A phenylalanine sits on a strand of this target with its ring available to a binder, and charged residues crowd around it: a lysine two positions along, and an arginine on another strand. Any binder landing here has to satisfy grease and charge side by side. The target is a DUF736 domain-containing protein from Pseudochrobactrum, and the binder is a nanobody.

Target sequence: MKNVTNFIKFESDNIETSTGEGRISTLTHDLEITVMPVTNPKSDKTPSHRIYAKSPAGFKIPVGGIWKNKSQQNKDYFSVTLKGIEFRANLGRFPEQDDESLQAIIEWD

Starting nanobody: QVQLVESGGGLVQVGGSLRLSCVVSGSVLNMDLMGWYRQAPGKRREMVADILRSGRAFYAGSVKGRFTISRDNAKKTSYLQMNNVKPEDTGVYYCRLLDGESYWGQGTQVTVSS

Computed backbone of the complex, before any changes:
């Protein structure tokens, strides 16, 4: 398996309300991203964050979202999807450190 | 194989300054993020500062305004400028590289004395 680390570094450990910056790379795309929290969600279908990448002309283009979900064990987790690209992932912690602001993007199997 | 070597640690008086360096050797991919973490005895390793390849920097609240992280991508090096140091800054400082995997240096001791 190719060892590519996709990630988001958030401004704070409270990731739900923080902006972040990171990278999502796939076989066909290499996206430097910014992540912006949604401050007034209208429903549980609204993402907790919107994901942006820069166009070649430098404009921020919405490319996907992050959603806060509940697992079957009633635990919070965050999922990531991209618009128009087959990419589904969860956020997760890196080992050997206690820093919630640095999140790995872990693709679903 | 990727190796990280820290330097610049040592004894520094309260209120003083110290500059840490971390040089990366070996074959790297993107060097997406470089960082500095620290660990005091009996405590977990905590984030001090991170810097993205773009130069965007992030800091722990306890060091904001006192520490500055920077990087030189051509030299594969990160720096931590530590100003106005306090006794609580004492610890072993570890360089971190996120480059496909997470890599760590062996650490350099910083001791703040009064």
């Amino acid at each position: 398996m190719k060892n590519v680390t996709n990630f988001i570094k958030f401004e704070s450990d409270n990731i739900e309300t923080s902006t972040g910056e990171g990278r999502i790379s796939t076989l066909t795309h290499d996206l430097e991203i910014t992540v912006m929290p949604v401050t007034n969600p209208k429903s549980d279908k609204t993402p907790s964050h919107r994901i942006y990448a820069k166009s070649p002309a430098g404009f921020k283009i919405p490319v996907g979202g992050i959603w806060k979900n509940k697992s079957q064990q009633n635990k919070d987790y965050f999922s990531v999807t991209l618009k128009g690209i087959e990419f589904r992932a969860n956020l997760g912690r890196f080992p050997e450190q206690d820093d919630e602001s640095l999140q790995a993007i872990i693709e679903w199997d | 194989q990727v190796q990280l070597v820290e330097s610049g640690g040592g004894l520094v008086q309260v209120g003083g300054s110290l500059r840490l360096s971390c040089v990366v050797s070996g074959s790297v991919l993107n060097m997406d993020l470089m960082g500095w973490y620290r660990q005091a005895p009996g405590k977990r390793r905590e984030m001090v500062a991170d810097i993205l390849r773009s130069g965007r920097a992030f800091y722990a609240g306890s060091v904001k305004g006192r520490f500055t992280i920077s990087r030189d991508n051509a030299k594969k090096t990160s720096y931590l400028q530590m100003n106005n140091v306090k006794p609580e800054d004492t610890g072993v400082y570890y360089c971190r590289l996120l480059d496909g995997e997470s890599y760590w240096g062996q650490g350099t001791q910083v001791t703040v004395s009064s």

Residues are numbered straight along each chain, not by an antibody scheme. All the structures are computer models, and the binding effects were predicted from those modelled interfaces, not measured.

The phenylalanine is F7, and its neighbours are K9 and R23. In the starting model, the binder's L52 and L98 lay against F7, D32 paired with R23, and D50 paired with K9. R53 and R56 reached the target's acids, E32 for the first, E11 and E21 for the second. Replacements were tried on the best design so far, here called the working design.

The first mutant carried L33->E, in CDR1. It probably bound the target much worse, so the working design stood. L33 had rested against the target's K9. An acid near a lysine sounds attractive, but the model found no trustworthy position for E33. The likely problem is that a charged side chain gave up the greasy contact that leucine had provided.

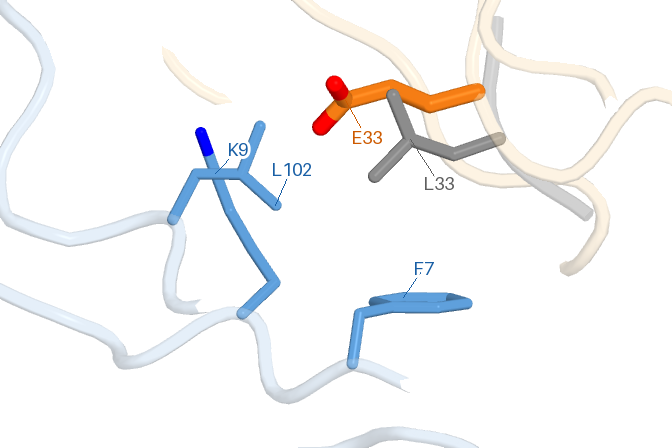
Close-up of L33->E, with the old side chain in gray, the new one in orange, and the target's F7, K9 and L102 in blue. In every panel, a dashed line is a polar contact in that particular model; a bond that most other predictions lack is treated as absent in the text.

The next mutant carried R96->T, in CDR3. Its binding strength was predicted to be higher than the working design's, and T96 was carried forward. R96 had only brushed the target's F94, Q97 and L102, and T96 made no lasting contact at all. The gain therefore probably came from removing a bulky charge that had no partner. Nearby, the binder's L33 now also touched the target's L102, although R44 lost its packing against D98.

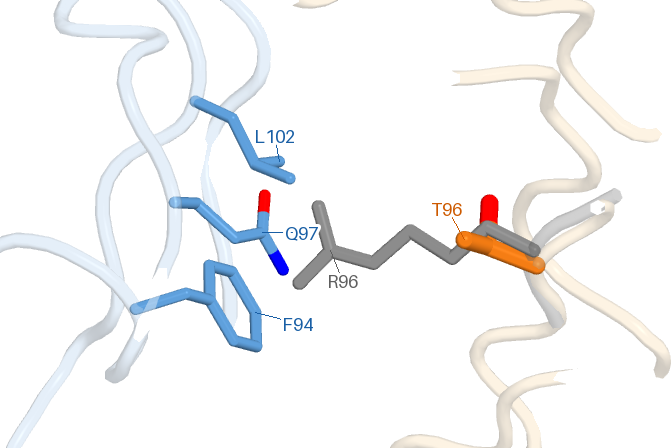
Close-up of R96->T beside the target's F94, Q97 and L102.

The next mutant carried F58->I, in CDR2. It was expected to lose affinity for the target, so F58 stayed. The phenylalanine had covered the target's K9 and E11. I58 could not be placed with confidence, so its contacts can't be read. The smaller side chain may simply have covered less of that surface.

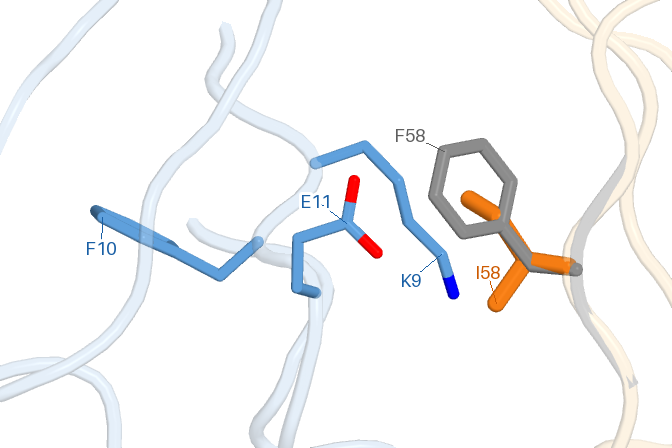
Close-up of F58->I, laid onto the earlier design's pose, with the target's K9, F10 and E11.

The next mutant carried two replacements, R53->W in CDR2 and G100->S in CDR3. Its predicted binding trailed that of the working design, and neither was kept. R53 had formed a salt bridge with the target's E32; W53 lay against F7 and E32 instead. S100 touched K2 and added a hydrogen bond to the backbone of N3, while position 100 kept its backbone hydrogen bond to T5. Losing the R53 salt bridge is a plausible cause, but the two replacements were never separated.

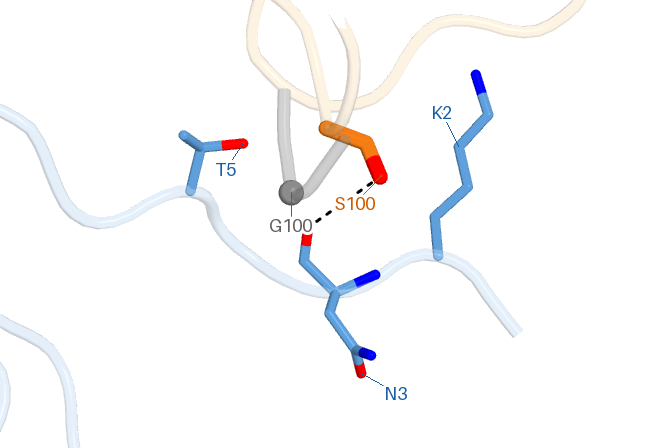
Close-up of G100->S, one of this mutant's two replacements, with the target's K2, N3 and T5.

The next mutant carried L52->I, in CDR2. With it, engagement with the target was predicted to be impaired, and L52 stayed. The leucine had packed against F7 and E21, while I52 held no steady contact. The two side chains are about equally greasy, so shape seems to have mattered more than hydrophobicity.

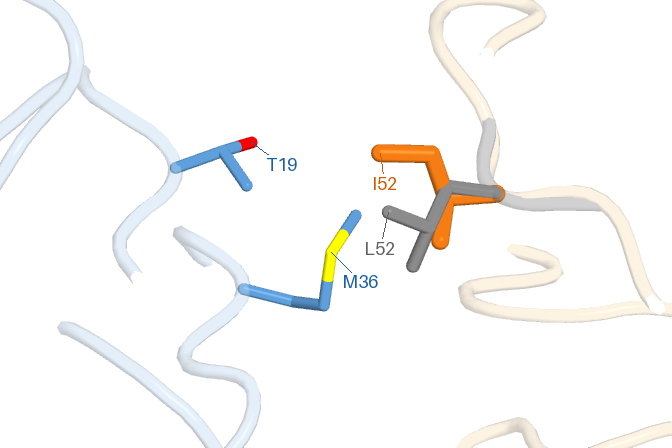
Close-up of L52->I, with the old binder laid onto the new pose, beside the target's T19 and M36.

The next mutant carried S102->L, in CDR3. It probably bound the target better, and L102 joined the working design. S102 had made only glancing contact with the target's F94 and Q97; the leucine packed against both. A larger, greasier side chain beside a phenylalanine is a natural explanation, and the gain came even though the binder's Y37 lost a hydrogen bond to the target's D99.

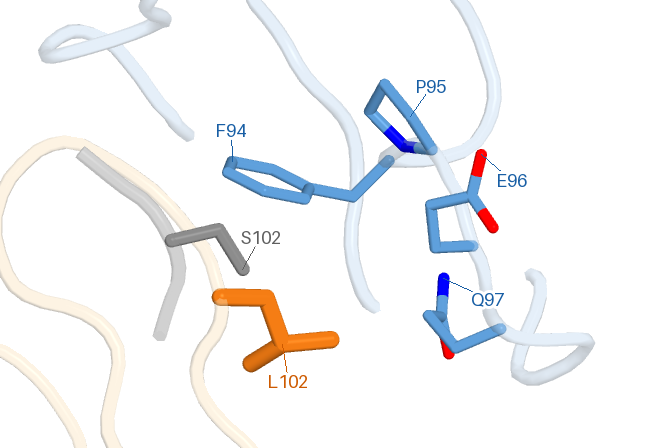
Close-up of S102->L, with the target's F94, P95, E96 and Q97.

The next mutant carried R56->K in CDR2 and G100->R in CDR3. Its binding strength was predicted to be level with the working design's, which was left unchanged. K56 kept both of R56's salt bridges, to the target's E11 and E21, as expected when one positive charge replaces another. G100 had sat near N3, V4 and T5 with little contact, and R100 formed a backbone-to-backbone hydrogen bond with V4. Since the pair was tested together, small opposing effects could be hidden.

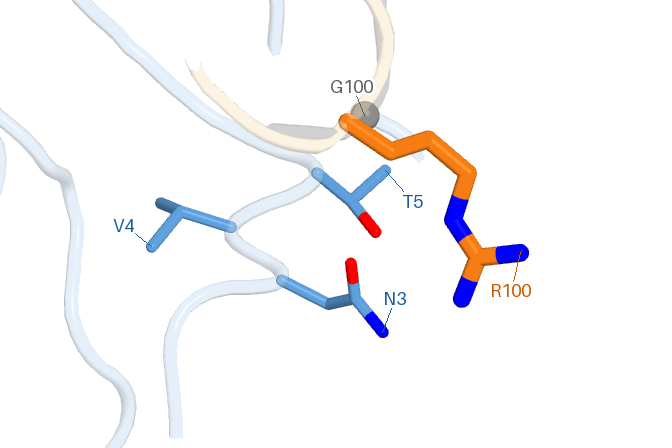
Close-up of G100->R, one of this mutant's two replacements, with the target's N3, V4 and T5.

The next mutant carried N30->G, in CDR1. It was expected to keep the working design's affinity, and N30 stayed. The asparagine had scarcely met the target's R23, and G30 had no steady contact, so there was little to lose. Y37 did lose its packing against the target's D99, with no predicted penalty.

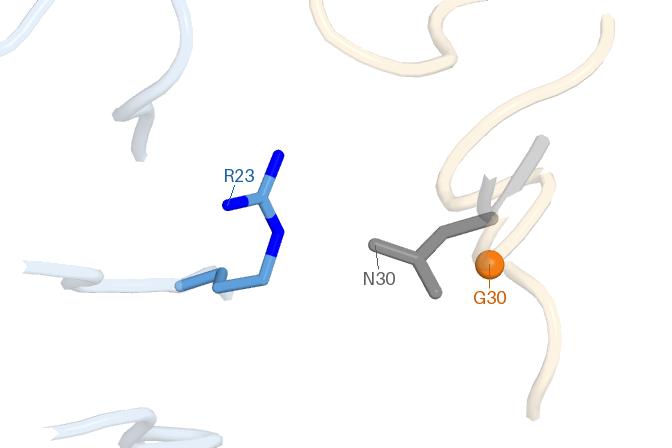
Close-up of N30->G beside the target's R23.

The next mutant carried D32->N, in CDR1. Its predicted binding resembled that of the working design, and D32 stayed. The aspartate had packed against F7 and R23 and formed a salt bridge with R23. N32 kept the contact with F7 and made a hydrogen bond to R23. Asparagine is nearly the same size and still polar, which probably made up for the missing charge.

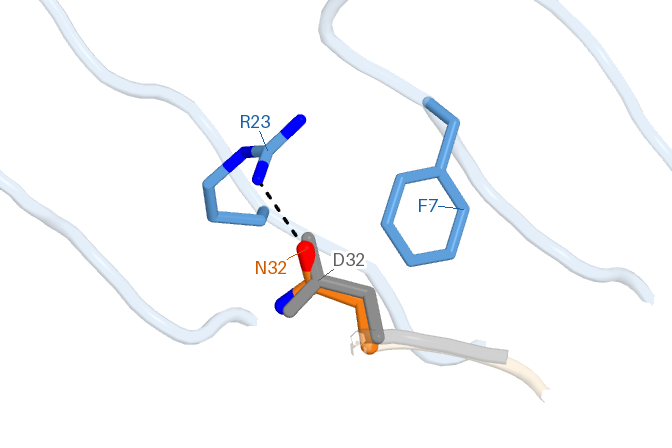
Close-up of D32->N, with the target's F7 and R23.

The next mutant carried L52->H, in CDR2. With it, engagement with the target was predicted to be preserved, and L52 stayed. The histidine gave up L52's contact with F7 but kept the one with E21 and added E32. Around it, L33 swapped the target's L102 for K9, and F58 reached F10. These exchanges may roughly have cancelled out.

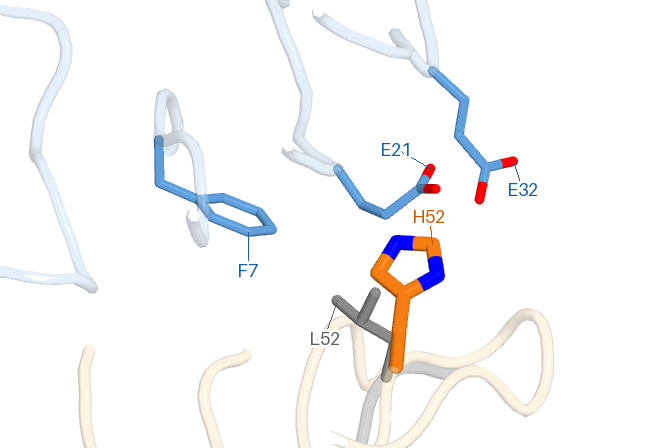
Close-up of L52->H, with the target's F7, E21 and E32.

The next mutant carried D32->Y, in CDR1. It probably bound the target much worse, and D32 stayed. On paper, Y32 looked respectable: it packed against F7 and R23 and made a hydrogen bond to R23. The missing charge is a poor explanation, because N32 lacked it too. Tyrosine's much greater bulk is the likelier culprit, though the contacts don't show it directly.

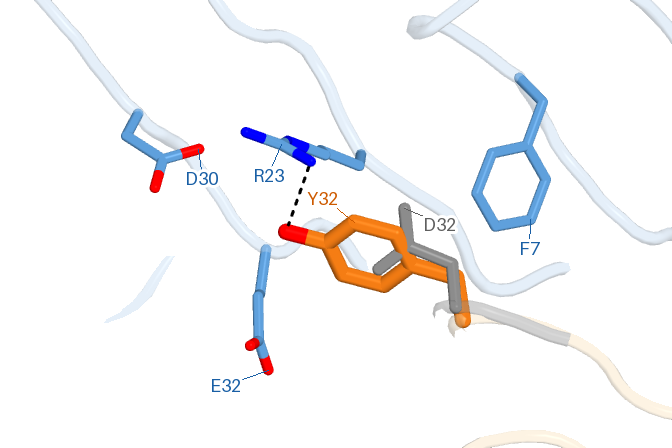
Close-up of D32->Y, with the target's F7, R23, D30 and E32.

The next mutant carried G100->Q, in CDR3. Its binding strength was predicted to be level with the working design's, and G100 stayed. Q100 formed a backbone-to-backbone hydrogen bond with V4 and another hydrogen bond to T5, where the glycine had made little contact. Meanwhile W104 lost its packing against the target's Q97, which may have offset the gain.

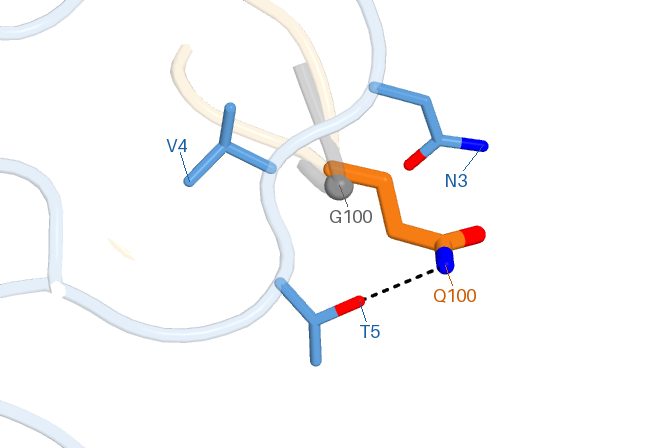
Close-up of G100->Q, with the target's N3, V4 and T5.

The next mutant carried L98->E and L102->V, both in CDR3. It was expected to lose a great deal of affinity, and both leucines stayed. The binder's L98 had packed against F7 and F94, and its L102 against F94 and Q97. Neither new side chain could be placed with confidence. An acid facing two phenylalanines is a likely source of trouble, but this mutant can't say how much the valine contributed.

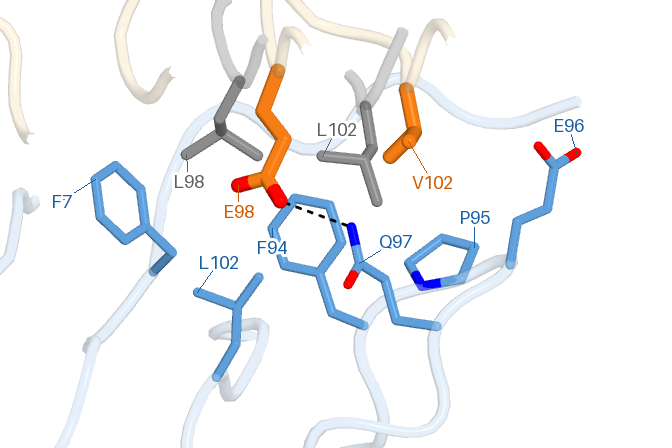
Close-up of L98->E and L102->V, with the target's F7, F94, P95, E96, Q97 and L102.

The next mutant carried L52->F and F58->I, both in CDR2. Its predicted binding surpassed that of the working design, and both were carried forward. F52 covered K9 and E21, giving up L52's contact with F7, while I58 held the K9 and E11 contacts that F58 had made. F58->I had looked worse alone in an earlier background, so the larger ring at 52 may make room for, or make up for, a smaller residue at 58. L52->F was never tried alone, so the credit belongs to the pair.

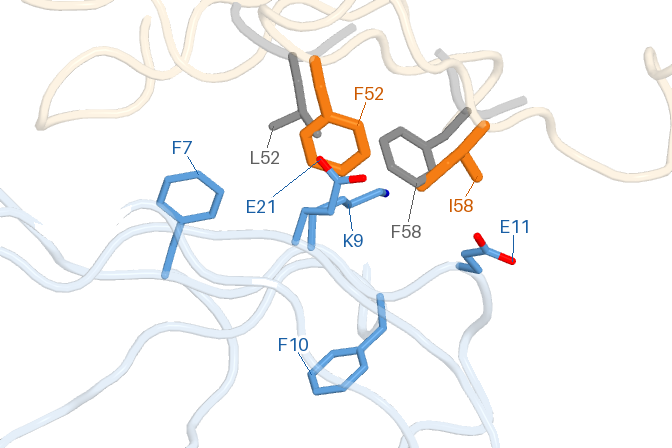
Close-up of L52->F and F58->I, with the target's F7, K9, F10, E11 and E21.

The next mutant carried F52->Y, in CDR2. With it, engagement with the target was predicted to be preserved, and F52 stayed. Y52 kept the packing against K9 and E21 and added a hydrogen bond to the backbone of K9. S54 gained a hydrogen bond to E21, but R56 lost its packing there. The aromatic ring survived the swap, which probably explains the steady result.

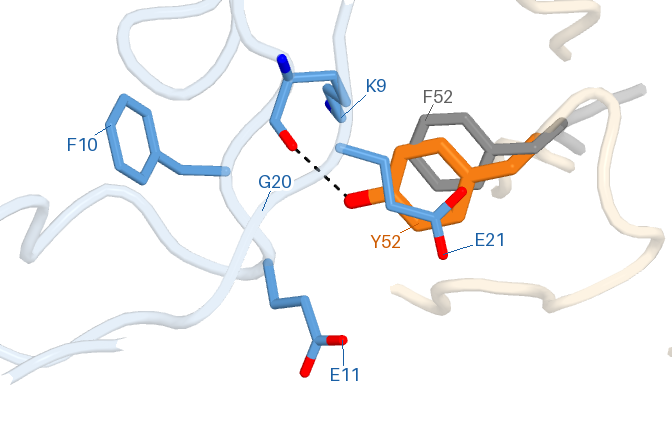
Close-up of F52->Y, with the target's K9, F10, E11, G20 and E21.

The next mutant carried L98->I, in CDR3. It probably bound the target much worse, and L98 stayed. I98 touched the same three target residues as the leucine, F7, F94 and L102, so its own contacts don't explain the drop. Nearby, the binder's D99 lost its salt bridge with K2, and G100's backbone hydrogen bond moved from T5 to V4. A branched side chain may have disturbed the loop, but that is only a guess.

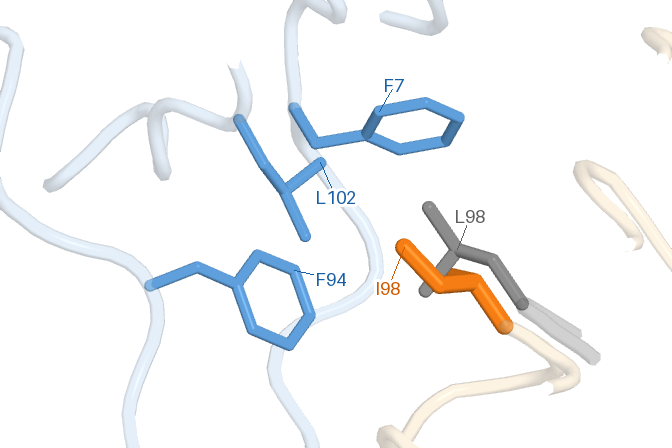
Close-up of L98->I, with the target's F7, F94 and L102.

The best design overall was therefore the one carrying R96->T, S102->L, L52->F and F58->I, predicted to bind far better than the starting nanobody.

Final design: QVQLVESGGGLVQVGGSLRLSCVVSGSVLNMDLMGWYRQAPGKRREMVADIFRSGRAIYAGSVKGRFTISRDNAKKTSYLQMNNVKPEDTGVYYCTLLDGELYWGQGTQVTVSS

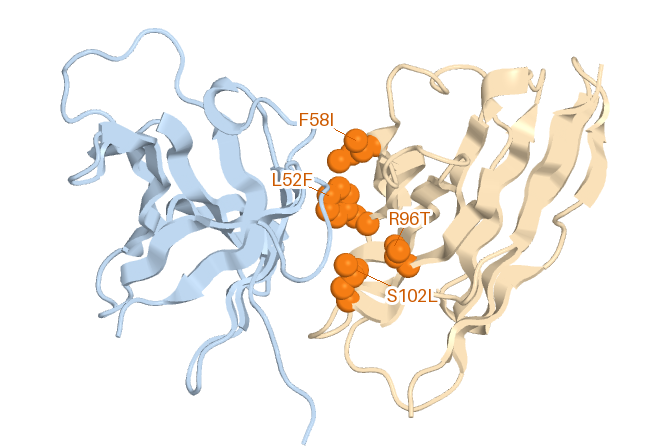
The whole final complex, with the target in pale blue, the binder in pale orange, and the side chains that differ from the start as orange spheres.

So what does this target want from a binder? The predictions favor leucines at 98 and 102, set against F7, F94 and Q97. Position 98 looks exacting: even isoleucine was predicted to cost a lot. At 102, leucine was favored over serine, while valine was tried only alongside L98->E. Position 33 should stay greasy beside K9, and an acid there is best avoided.

Over K9 and E21, an aromatic ring at 52 looks like a good choice. Phenylalanine and tyrosine scored alike there, whereas isoleucine did poorly in place of the original leucine. Isoleucine at 58 is favored only with F52 beside it. Position 32 wants something compact and polar to meet R23, either aspartate or asparagine, but not tyrosine.

Around the rim, a positive charge at 56 suits E11 and E21, and R53 is worth keeping for E32, though its only replacement came with a second change. D50's pairing with K9 was never tested, but the charges match. Positions 30 and 100 appear tolerant, so they offer little leverage. At 96, a small threonine is favored over an arginine with no partner.